# Trials on a nanobody against a DUF6894 domain-containing protein

The target is a DUF6894 domain-containing protein from Methylobacterium.

Target sequence: MPLFYFHLHALSKLRQDEIGLELDSVEAAYLAAYHSVPGVAAELVREGLDPSQFKYVITNAKDRHLMTLPFSEALGAKVR

Starting template, a nanobody numbered straight along its chain: EVQLVESGGGLVQAGGSLRLSCVASGITLKDLPMAWYRQPPGNERDWVATIIKKHTHYADSVKGRFTVSRDNAKNTLYLQMNSLEPEDTATYYCWDIDNEIWGQGTLVTVSS

Here is the predicted structure of the unmutated complex.
Amino acid sequence: MPLFYFHLHALSKLRQDEIGLELDSVEAAYLAAYHSVPGVAAELVREGLDPSQFKYVITNAKDRHLMTLPFSEALGAKVR
Amino acid sequence: EVQLVESGGGLVQAGGSLRLSCVASGITLKDLPMAWYRQPPGNERDWVATIIKKHTHYADSVKGRFTVSRDNAKNTLYLQMNSLEPEDTATYYCWDIDNEIWGQGTLVTVSS
């Protein structure tokens, strides 16, 4: 299975994902990121941070940029 | 065998528009995760846009100016590029993300 990395970005701050997650496809990576946002946003709020200023940058094992998912978009949109 | 062929590149003045096409053969593009990348002269390939089913994602530098879409009947992926800037000068590639298949690229040159 390909390995996908979920880096957390906010302005000048970067929380690099050094572990990754093995998933079948980039669509699976998008869904995993999308569904993880509420939980991660809650942790950011507990740290005193604004989740709407955060985004995922998703890459593959070759460090290729696959997508950017803003938390504001994931928290405000439905997945069907 | 699967092939991706880009077209629609050319010379355009700043502020202009172009539509790039990526025609697939040997694979059906419908719902297939696809991306556009670009390689400016003398630089690395940069991510431009990704489409997964109906969801689209864009690099900050092109957001609001570029639109990715597909025409399932023609098995073709498009990149509509508006308000072009000299910094958009590059060879543009389409990419089948999960199968790791690249097209050969189409050159876009934006002049002042």

The structures and the changes in binding described here are all computed; none has been measured.

## Trial 1: I52->V

Q: Suppose someone swapped in I52->V, in the binder's CDR2. Would that be an upgrade for binding?

A: No, a downgrade is predicted, and a plain one. In the template, I52 lies against the target's V26, E27, Y30 and M67. V52 keeps only E27. Over in CDR3, the binder's D98 also loses its packing against V26. Valine is hydrophobic too, but smaller, so it probably fills this greasy pocket less well. The template keeps I52.

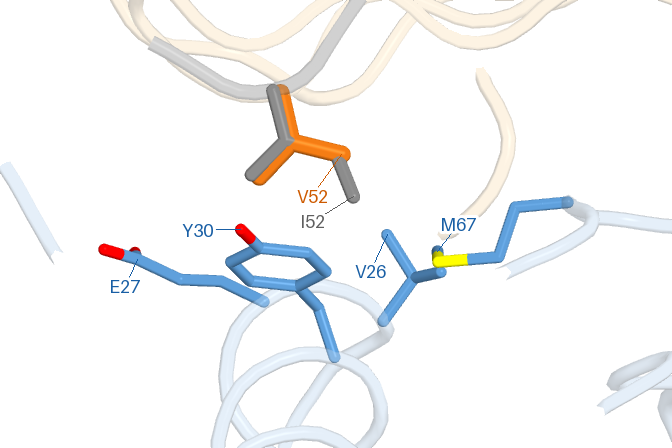
I52->V in close-up, with the old side chain in gray, the new one in orange and the target's V26, E27, Y30 and M67 in blue. Each close-up shows one of several predicted models, with close polar atoms joined by dashes; some don't hold up in repeat predictions, and the text doesn't count them.

## Trial 2: D98->G

Q: If D98->G were made in the binder's CDR3, would binding to the target suffer?

A: Yes, binding is predicted to suffer, and badly. D98 packs against the target's S25 and V26, and its side chain hydrogen-bonds to the backbone of V26. With G98 the model no longer settles on a trustworthy placement, so no new contacts can be read. Glycine has no side chain to make that hydrogen bond, which is the likely reason for the drop. The template is unchanged.

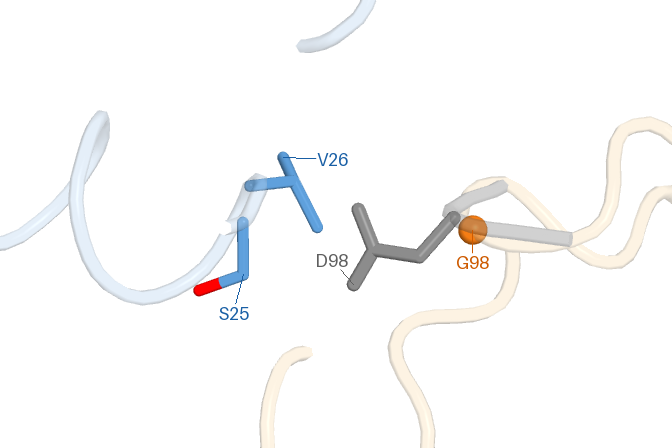
D98->G in close-up, beside the target's S25 and V26.

## Trial 3: W95->P

Q: I'd be very thankful if you could tell me whether the W95->P variant loses or gains affinity relative to the template. The position is in CDR3.

A: It loses affinity, by prediction, though not as heavily as D98->G did. W95 packs on the target's R64 and L66, while P95 holds no lasting contact with the target. The neighborhood rearranges: the binder's Y37 now packs on R64, and E100 trades its salt bridge with K62 for one with R64. The binder's R45 also ends up near R64, where like charges repel. Proline is smaller and not aromatic, so the lost surface over R64 and L66 probably outweighs what is gained. W95 stays.

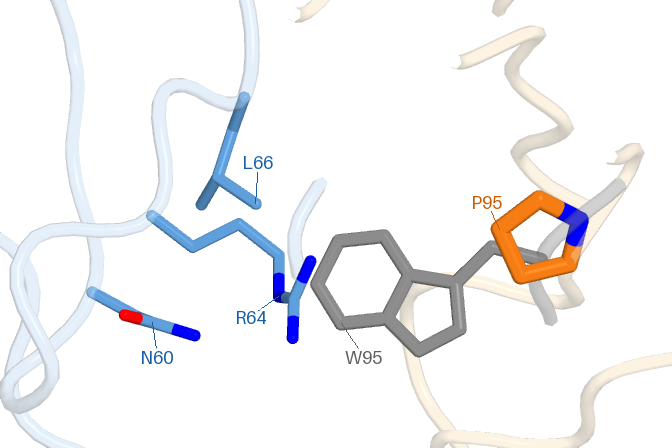
W95->P in close-up, with the target's N60, R64 and L66.

## Trial 4: E100->R

Q: True or false: the E100->R variant, changed in CDR3, binds the target less tightly than the template does.

A: False; it is predicted to bind more tightly. That is a surprise on charge alone, because E100 forms a salt bridge with the target's K62, and R100 gives it up for a faint brush against P2. Elsewhere, the binder's Y37 gains packing on R64 and T50 gains packing on M67, while D98 loses its packing on V26 but keeps its hydrogen bond there. The new packing may help, but the contacts don't fully account for the gain. E100->R is carried forward, and this variant becomes the template.

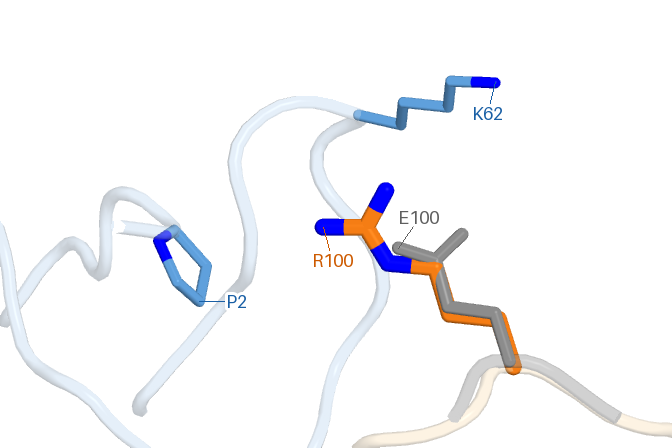
E100->R in close-up, with the target's P2 and K62.

## Trial 5: I52->T + K53->R + H55->N + W95->G

Q: Predict the direction in which I52->T + K53->R + H55->N + W95->G shifts affinity for the target. Three of these edits are in CDR2 and the last is in CDR3.

A: Downward; affinity likely drops, and by a lot. In the template, I52 packs on the target's V26, E27, Y30 and M67, K53 packs on E27 and forms a salt bridge with it, H55 packs on Y30, and W95 packs on R64 and L66. The variant has no dependable modelled placement. Threonine is more polar than isoleucine and glycine has no side chain, so hydrophobic cover is probably lost, but the trial can't divide the blame among the four. None is kept.

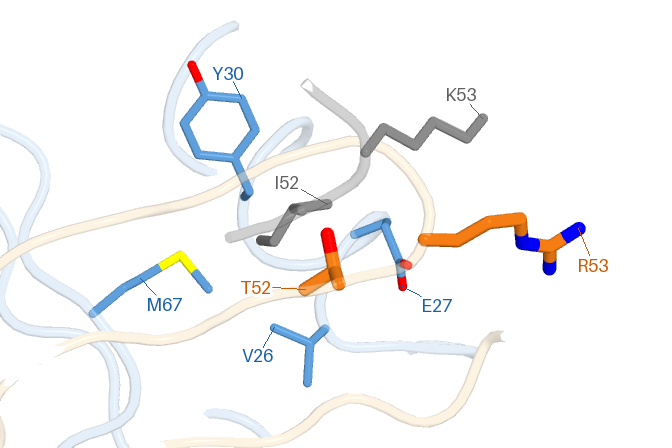
I52->T and K53->R in close-up, with the target's V26, E27, Y30 and M67.

## Trial 6: P33->V

Q: Explain whether the P33->V variant, changed in CDR1, gains or loses affinity for the target compared with the template.

A: It loses affinity in the prediction, and the loss is large. P33 packs on the target's V26. Valine is hydrophobic as well, yet the model finds no reliable way to place the variant. The contacts don't explain why so mild a swap costs so much; they suggest only that being hydrophobic is not enough at this position. The template keeps P33.

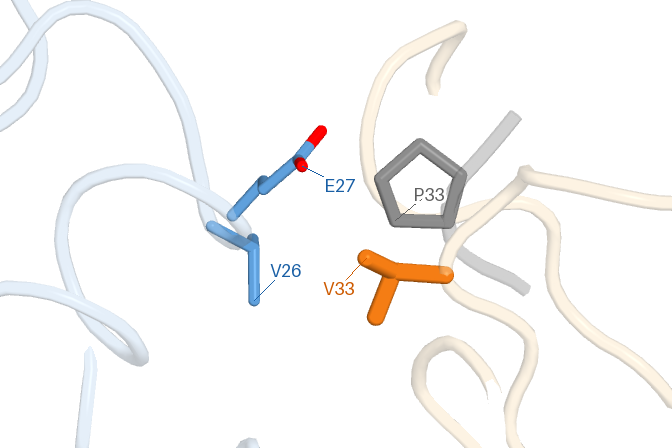
P33->V in close-up, with the target's V26 and E27.

## Trial 7: I52->Y

Q: Suppose someone swapped in I52->Y, in CDR2. Would that be an upgrade for binding?

A: No, a downgrade is predicted, and a severe one. I52 sits among the target's V26, E27, Y30 and M67, and for Y52 the model offers no pose worth trusting. Tyrosine is much bulkier than isoleucine and carries a polar hydroxyl, so it may simply not fit. Set beside I52->V, which also lost, this hints that the site is sensitive to size in both directions. I52 stays.

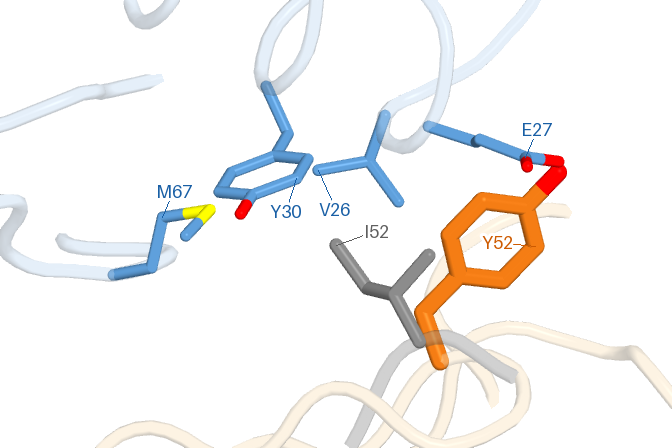
I52->Y laid onto the template's pose, with the target's V26, E27, Y30 and M67.

## Trial 8: P33->G + K53->V + H57->N + D98->N

Q: If P33->G + K53->V + H57->N + D98->N were made, touching all three CDRs, would binding to the target suffer?

A: Yes, binding is expected to suffer greatly. The template's P33 packs on the target's V26, K53 pairs with E27, H57 packs on Y30 and M67, and D98 packs on S25 and hydrogen-bonds to V26's backbone. The model can't place the variant with confidence. Valine has no charge to offer E27, and asparagine lacks aspartate's charge, so either could contribute. The four can't be separated, although D98->G alone did just as badly on the earlier template. Nothing is carried forward.

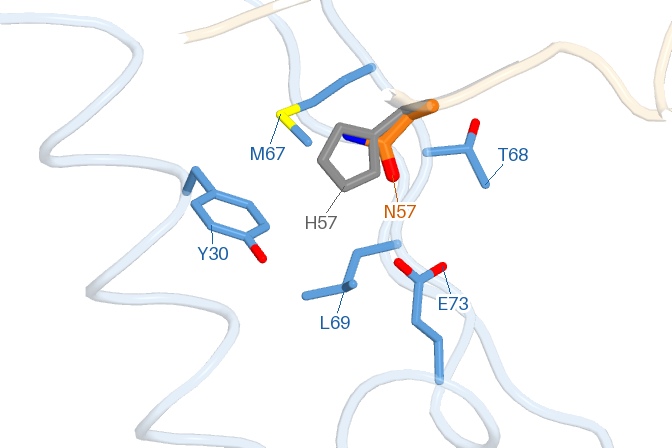
H57->N laid onto the template's pose, with the target's Y30, M67, T68, L69 and E73.

## Trial 9: T50->M + D98->T + R100->L

Q: I'd be very thankful if you could tell me whether the T50->M + D98->T + R100->L variant loses or gains affinity relative to the template. The first edit is in CDR2, the others in CDR3.

A: It loses affinity, and the predicted drop is large. T50 hydrogen-bonds to the backbone of the target's L66 and packs on M67; D98 packs on S25 and hydrogen-bonds to V26's backbone; R100 only grazes P2. No firm pose emerges for the variant. Methionine's side chain can't replace threonine's hydrogen bond, which may be part of the cost, but the edits were made together and none can be singled out. The template stands.

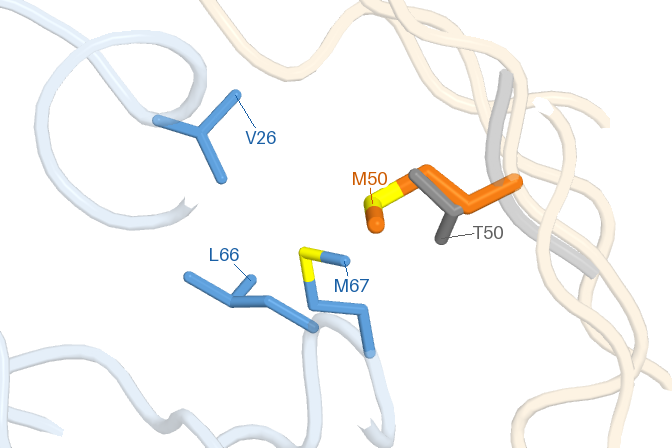
T50->M laid onto the template's pose, with the target's V26, L66 and M67.

## Trial 10: P33->F + I52->Y + H55->F + W95->L

Q: True or false: the P33->F + I52->Y + H55->F + W95->L variant, edited in all three CDRs, binds the target less tightly than the template does.

A: True, it is predicted to bind far less tightly. The positions changed are those that pack on the target's V26 (P33), on V26, E27, Y30 and M67 (I52), on Y30 (H55), and on R64 and L66 (W95). Again the modelled placement can't be relied on. Here one edit has been seen alone: I52->Y was enough for a large loss on this same template, probably because of its bulk. What the other three add is unknown. All four are dropped.

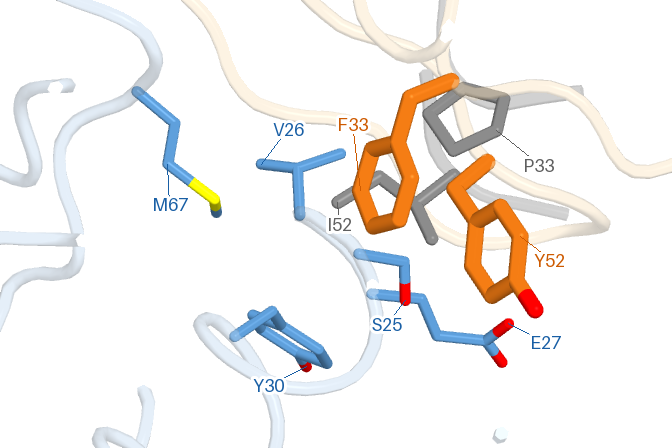
I52->Y and P33->F laid onto the template's pose, with the target's S25, V26, E27, Y30 and M67.

## Trial 11: P33->D + T50->S + H57->F

Q: Predict the direction in which P33->D + T50->S + H57->F shifts affinity for the target. One edit is in CDR1 and two are in CDR2.

A: Downward; affinity likely drops, and steeply. P33 packs on the target's V26, T50 hydrogen-bonds to L66's backbone and packs on M67, and H57 packs on Y30 and M67. The variant's pose is too uncertain to read. Aspartate would set a charge against hydrophobic V26, which looks like the harshest of the three changes, since serine keeps a hydroxyl and phenylalanine keeps an aromatic ring. That is only an inference, as no edit was tested apart here. The template is unchanged.

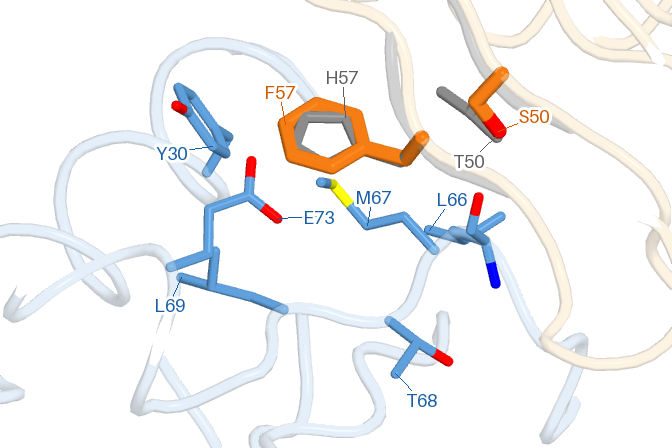
H57->F and T50->S laid onto the template's pose, with the target's Y30, L66, M67, T68, L69 and E73.

## Trial 12: T50->N + H55->S + I97->L

Q: Explain whether the T50->N + H55->S + I97->L variant gains or loses affinity for the target compared with the template. Two edits are in CDR2 and one is in CDR3.

A: It loses affinity, with a large predicted penalty. T50 hydrogen-bonds to the backbone of the target's L66 and packs on M67, H55 packs on Y30, and I97 packs on V26. The model loses its grip on where the variant sits. Serine is small and has no ring to lay against Y30, a possible cause, but the contacts can't show which edit matters most. None is kept.

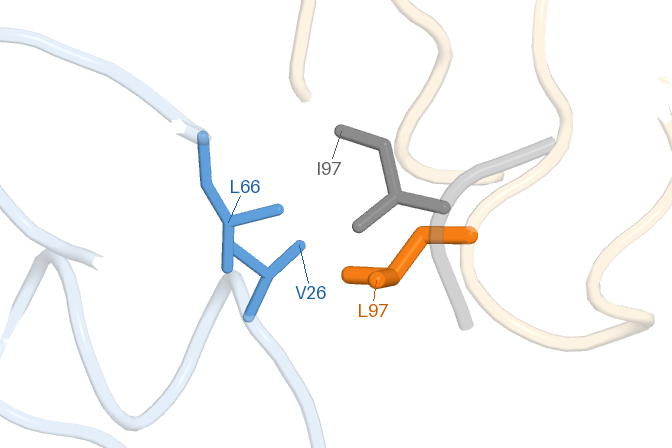
I97->L laid onto the template's pose, with the target's V26 and L66.

## Trial 13: P33->S + K53->E + D98->Q

Q: Suppose someone swapped in P33->S + K53->E + D98->Q, one edit in each CDR. Would that be an upgrade for binding?

A: No, the prediction is a downgrade, again a large one. P33 packs on the target's V26, K53 forms a salt bridge with E27, and D98 packs on S25 and hydrogen-bonds to V26's backbone. No believable placement comes out for the variant. K53->E would turn an attraction to E27 into a repulsion, a likely contributor, though its share can't be separated from the others'. The template holds.

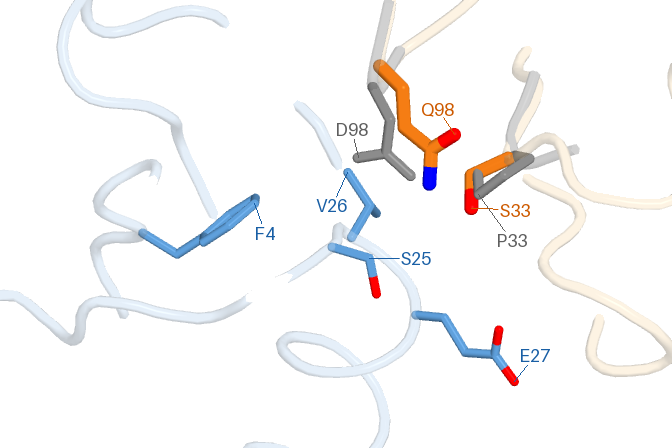
D98->Q and P33->S in close-up, with the target's F4, S25, V26 and E27.

## Trial 14: P33->Y + H55->S + I97->T + D98->S

Q: If P33->Y + H55->S + I97->T + D98->S were made, across all three CDRs, would binding to the target suffer?

A: Yes, binding is predicted to suffer heavily. Three of these residues, P33, I97 and D98, meet the target at or beside V26, and H55 packs on Y30. The variant has no settled pose. Threonine is more polar than isoleucine and serine lacks aspartate's charge, so the contacts around V26 are probably weakened, with no way to rank the edits. None moves forward.

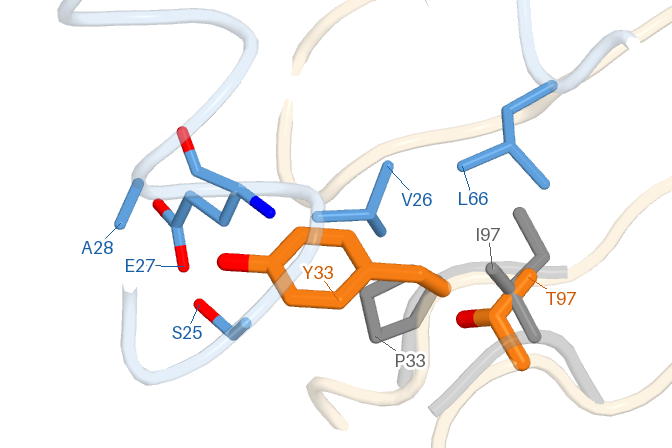
P33->Y and I97->T laid onto the template's pose, with the target's S25, V26, E27, A28 and L66.

## Trial 15: P33->L + T50->V + D98->M

Q: I'd be very thankful if you could tell me whether the P33->L + T50->V + D98->M variant, with one edit per CDR, loses or gains affinity relative to the template.

A: It loses affinity, and the computed loss is large. P33 packs on the target's V26, T50 hydrogen-bonds to L66's backbone, and D98 hydrogen-bonds to V26's backbone. The variant can't be placed with any assurance. Valine and methionine are both nonpolar, so both side-chain hydrogen bonds would be lost, a plausible reason that still leaves P33->L's part open. The template stays as it is.

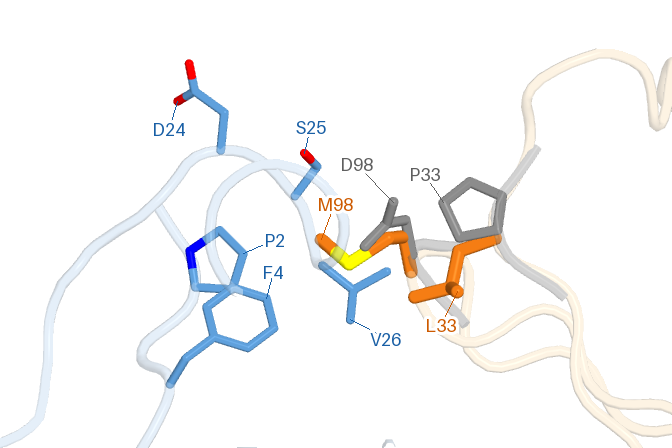
P33->L and D98->M laid onto the template's pose, with the target's P2, F4, D24, S25 and V26.

## Trial 16: K54->R + H57->F + W95->F

Q: True or false: the K54->R + H57->F + W95->F variant, with two edits in CDR2 and one in CDR3, binds the target less tightly than the template does.

A: False; it is predicted to bind more tightly. K54 had no lasting contact, and R54 now just reaches the target's R80. F57 packs on Y30 and M67 as H57 did, and F95 stays on R64 but leaves L66. Elsewhere, the binder's K63 gains a salt bridge with E73, while I52 loses M67. Phenylalanine is aromatic and more hydrophobic than histidine, which probably suits Y30 and M67, but the gain belongs to the three edits jointly. All three are carried forward in a new template.

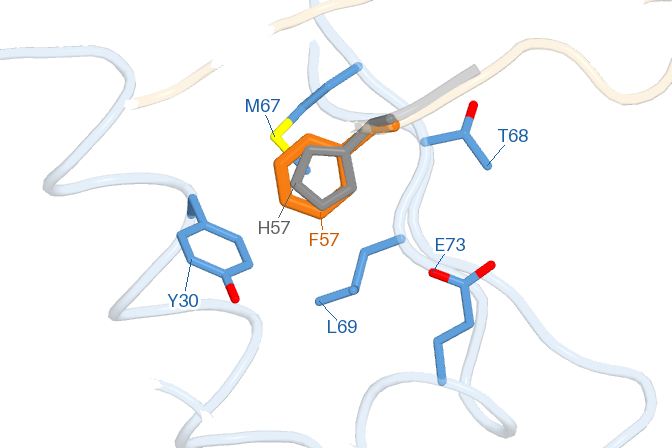
H57->F in close-up, with the target's Y30, M67, T68, L69 and E73.

## Trial 17: L29->S + K30->D + M34->L + R100->E

Q: Predict the direction in which L29->S + K30->D + M34->L + R100->E shifts affinity for the target. The first three edits are in CDR1 and the fourth is in CDR3.

A: Upward; affinity likely rises. Positions 29, 30 and 34 have no steady contact with the target before or after. R100 had none either, but E100 forms a salt bridge with the target's K62. The binder's D98 regains its packing on V26, and I52 gives up Y30. Opposite charges at E100 and K62 offer a likely reason, though the CDR1 edits may help in ways the contacts don't show. All four are carried forward, and this variant becomes the template.

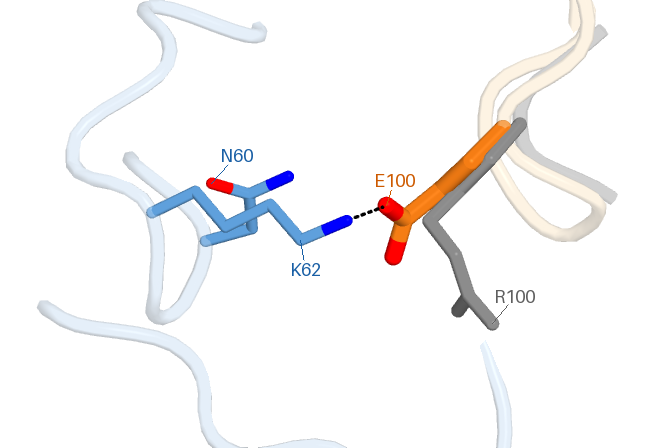
R100->E in close-up, with the target's N60 and K62.

## The overall best

The variant from trial 17 is the overall best, and it is predicted to bind far better than the starting nanobody. It differs from the start by L29->S, K30->D, M34->L, K54->R, H57->F and W95->F; position 100 is glutamate again.

Final sequence: EVQLVESGGGLVQAGGSLRLSCVASGITSDDLPLAWYRQPPGNERDWVATIIKRHTFYADSVKGRFTVSRDNAKNTLYLQMNSLEPEDTATYYCFDIDNEIWGQGTLVTVSS

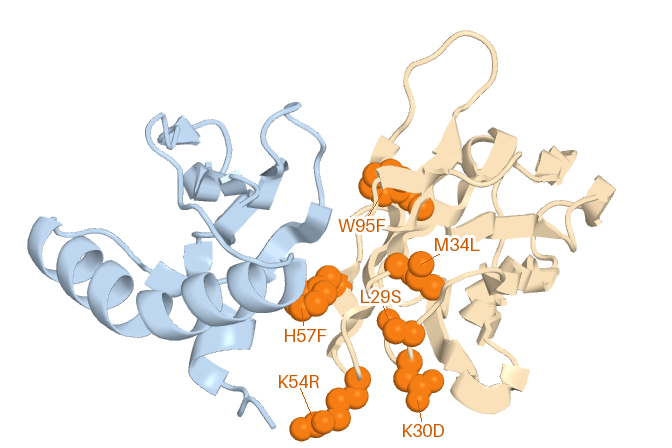
The whole final complex, with the target in pale blue, the binder in pale orange and the side chains that differ from the start as orange spheres.

## What this target wants from a binder

The predictions favor a snug hydrophobic cluster around the target's V26, built from the binder's P33, I52 and I97. At 52, valine and tyrosine each lost alone, so a mid-sized greasy side chain looks best. At 33, valine lost alone and every other replacement sat in a losing group, so proline is the safe choice. I97 was changed only in losing groups, which leaves its own weight unsettled.

Beside that cluster, they favor aspartate at 98, which hydrogen-bonds to V26's backbone. Glycine lost badly alone, and no group that replaced D98 did well. T50, which hydrogen-bonds to L66's backbone, and K53, which pairs with E27, also look worth keeping, but they were only ever changed in company. The same doubt covers H55, which packs on Y30.

Aromatic side chains seem to suit positions 57, against Y30 and M67, and 95, against R64. Phenylalanine at both came with a gain, yet it also appeared at 57 in a losing group, so neighbors matter. Proline at 95 lost alone.

Position 100 depends on its setting: arginine helped early on, and glutamate, facing K62, returned later within a winning group. The things to avoid are a missing or uncharged side chain at 98, a misfit in size at 52, and several changes at once among the residues that touch V26.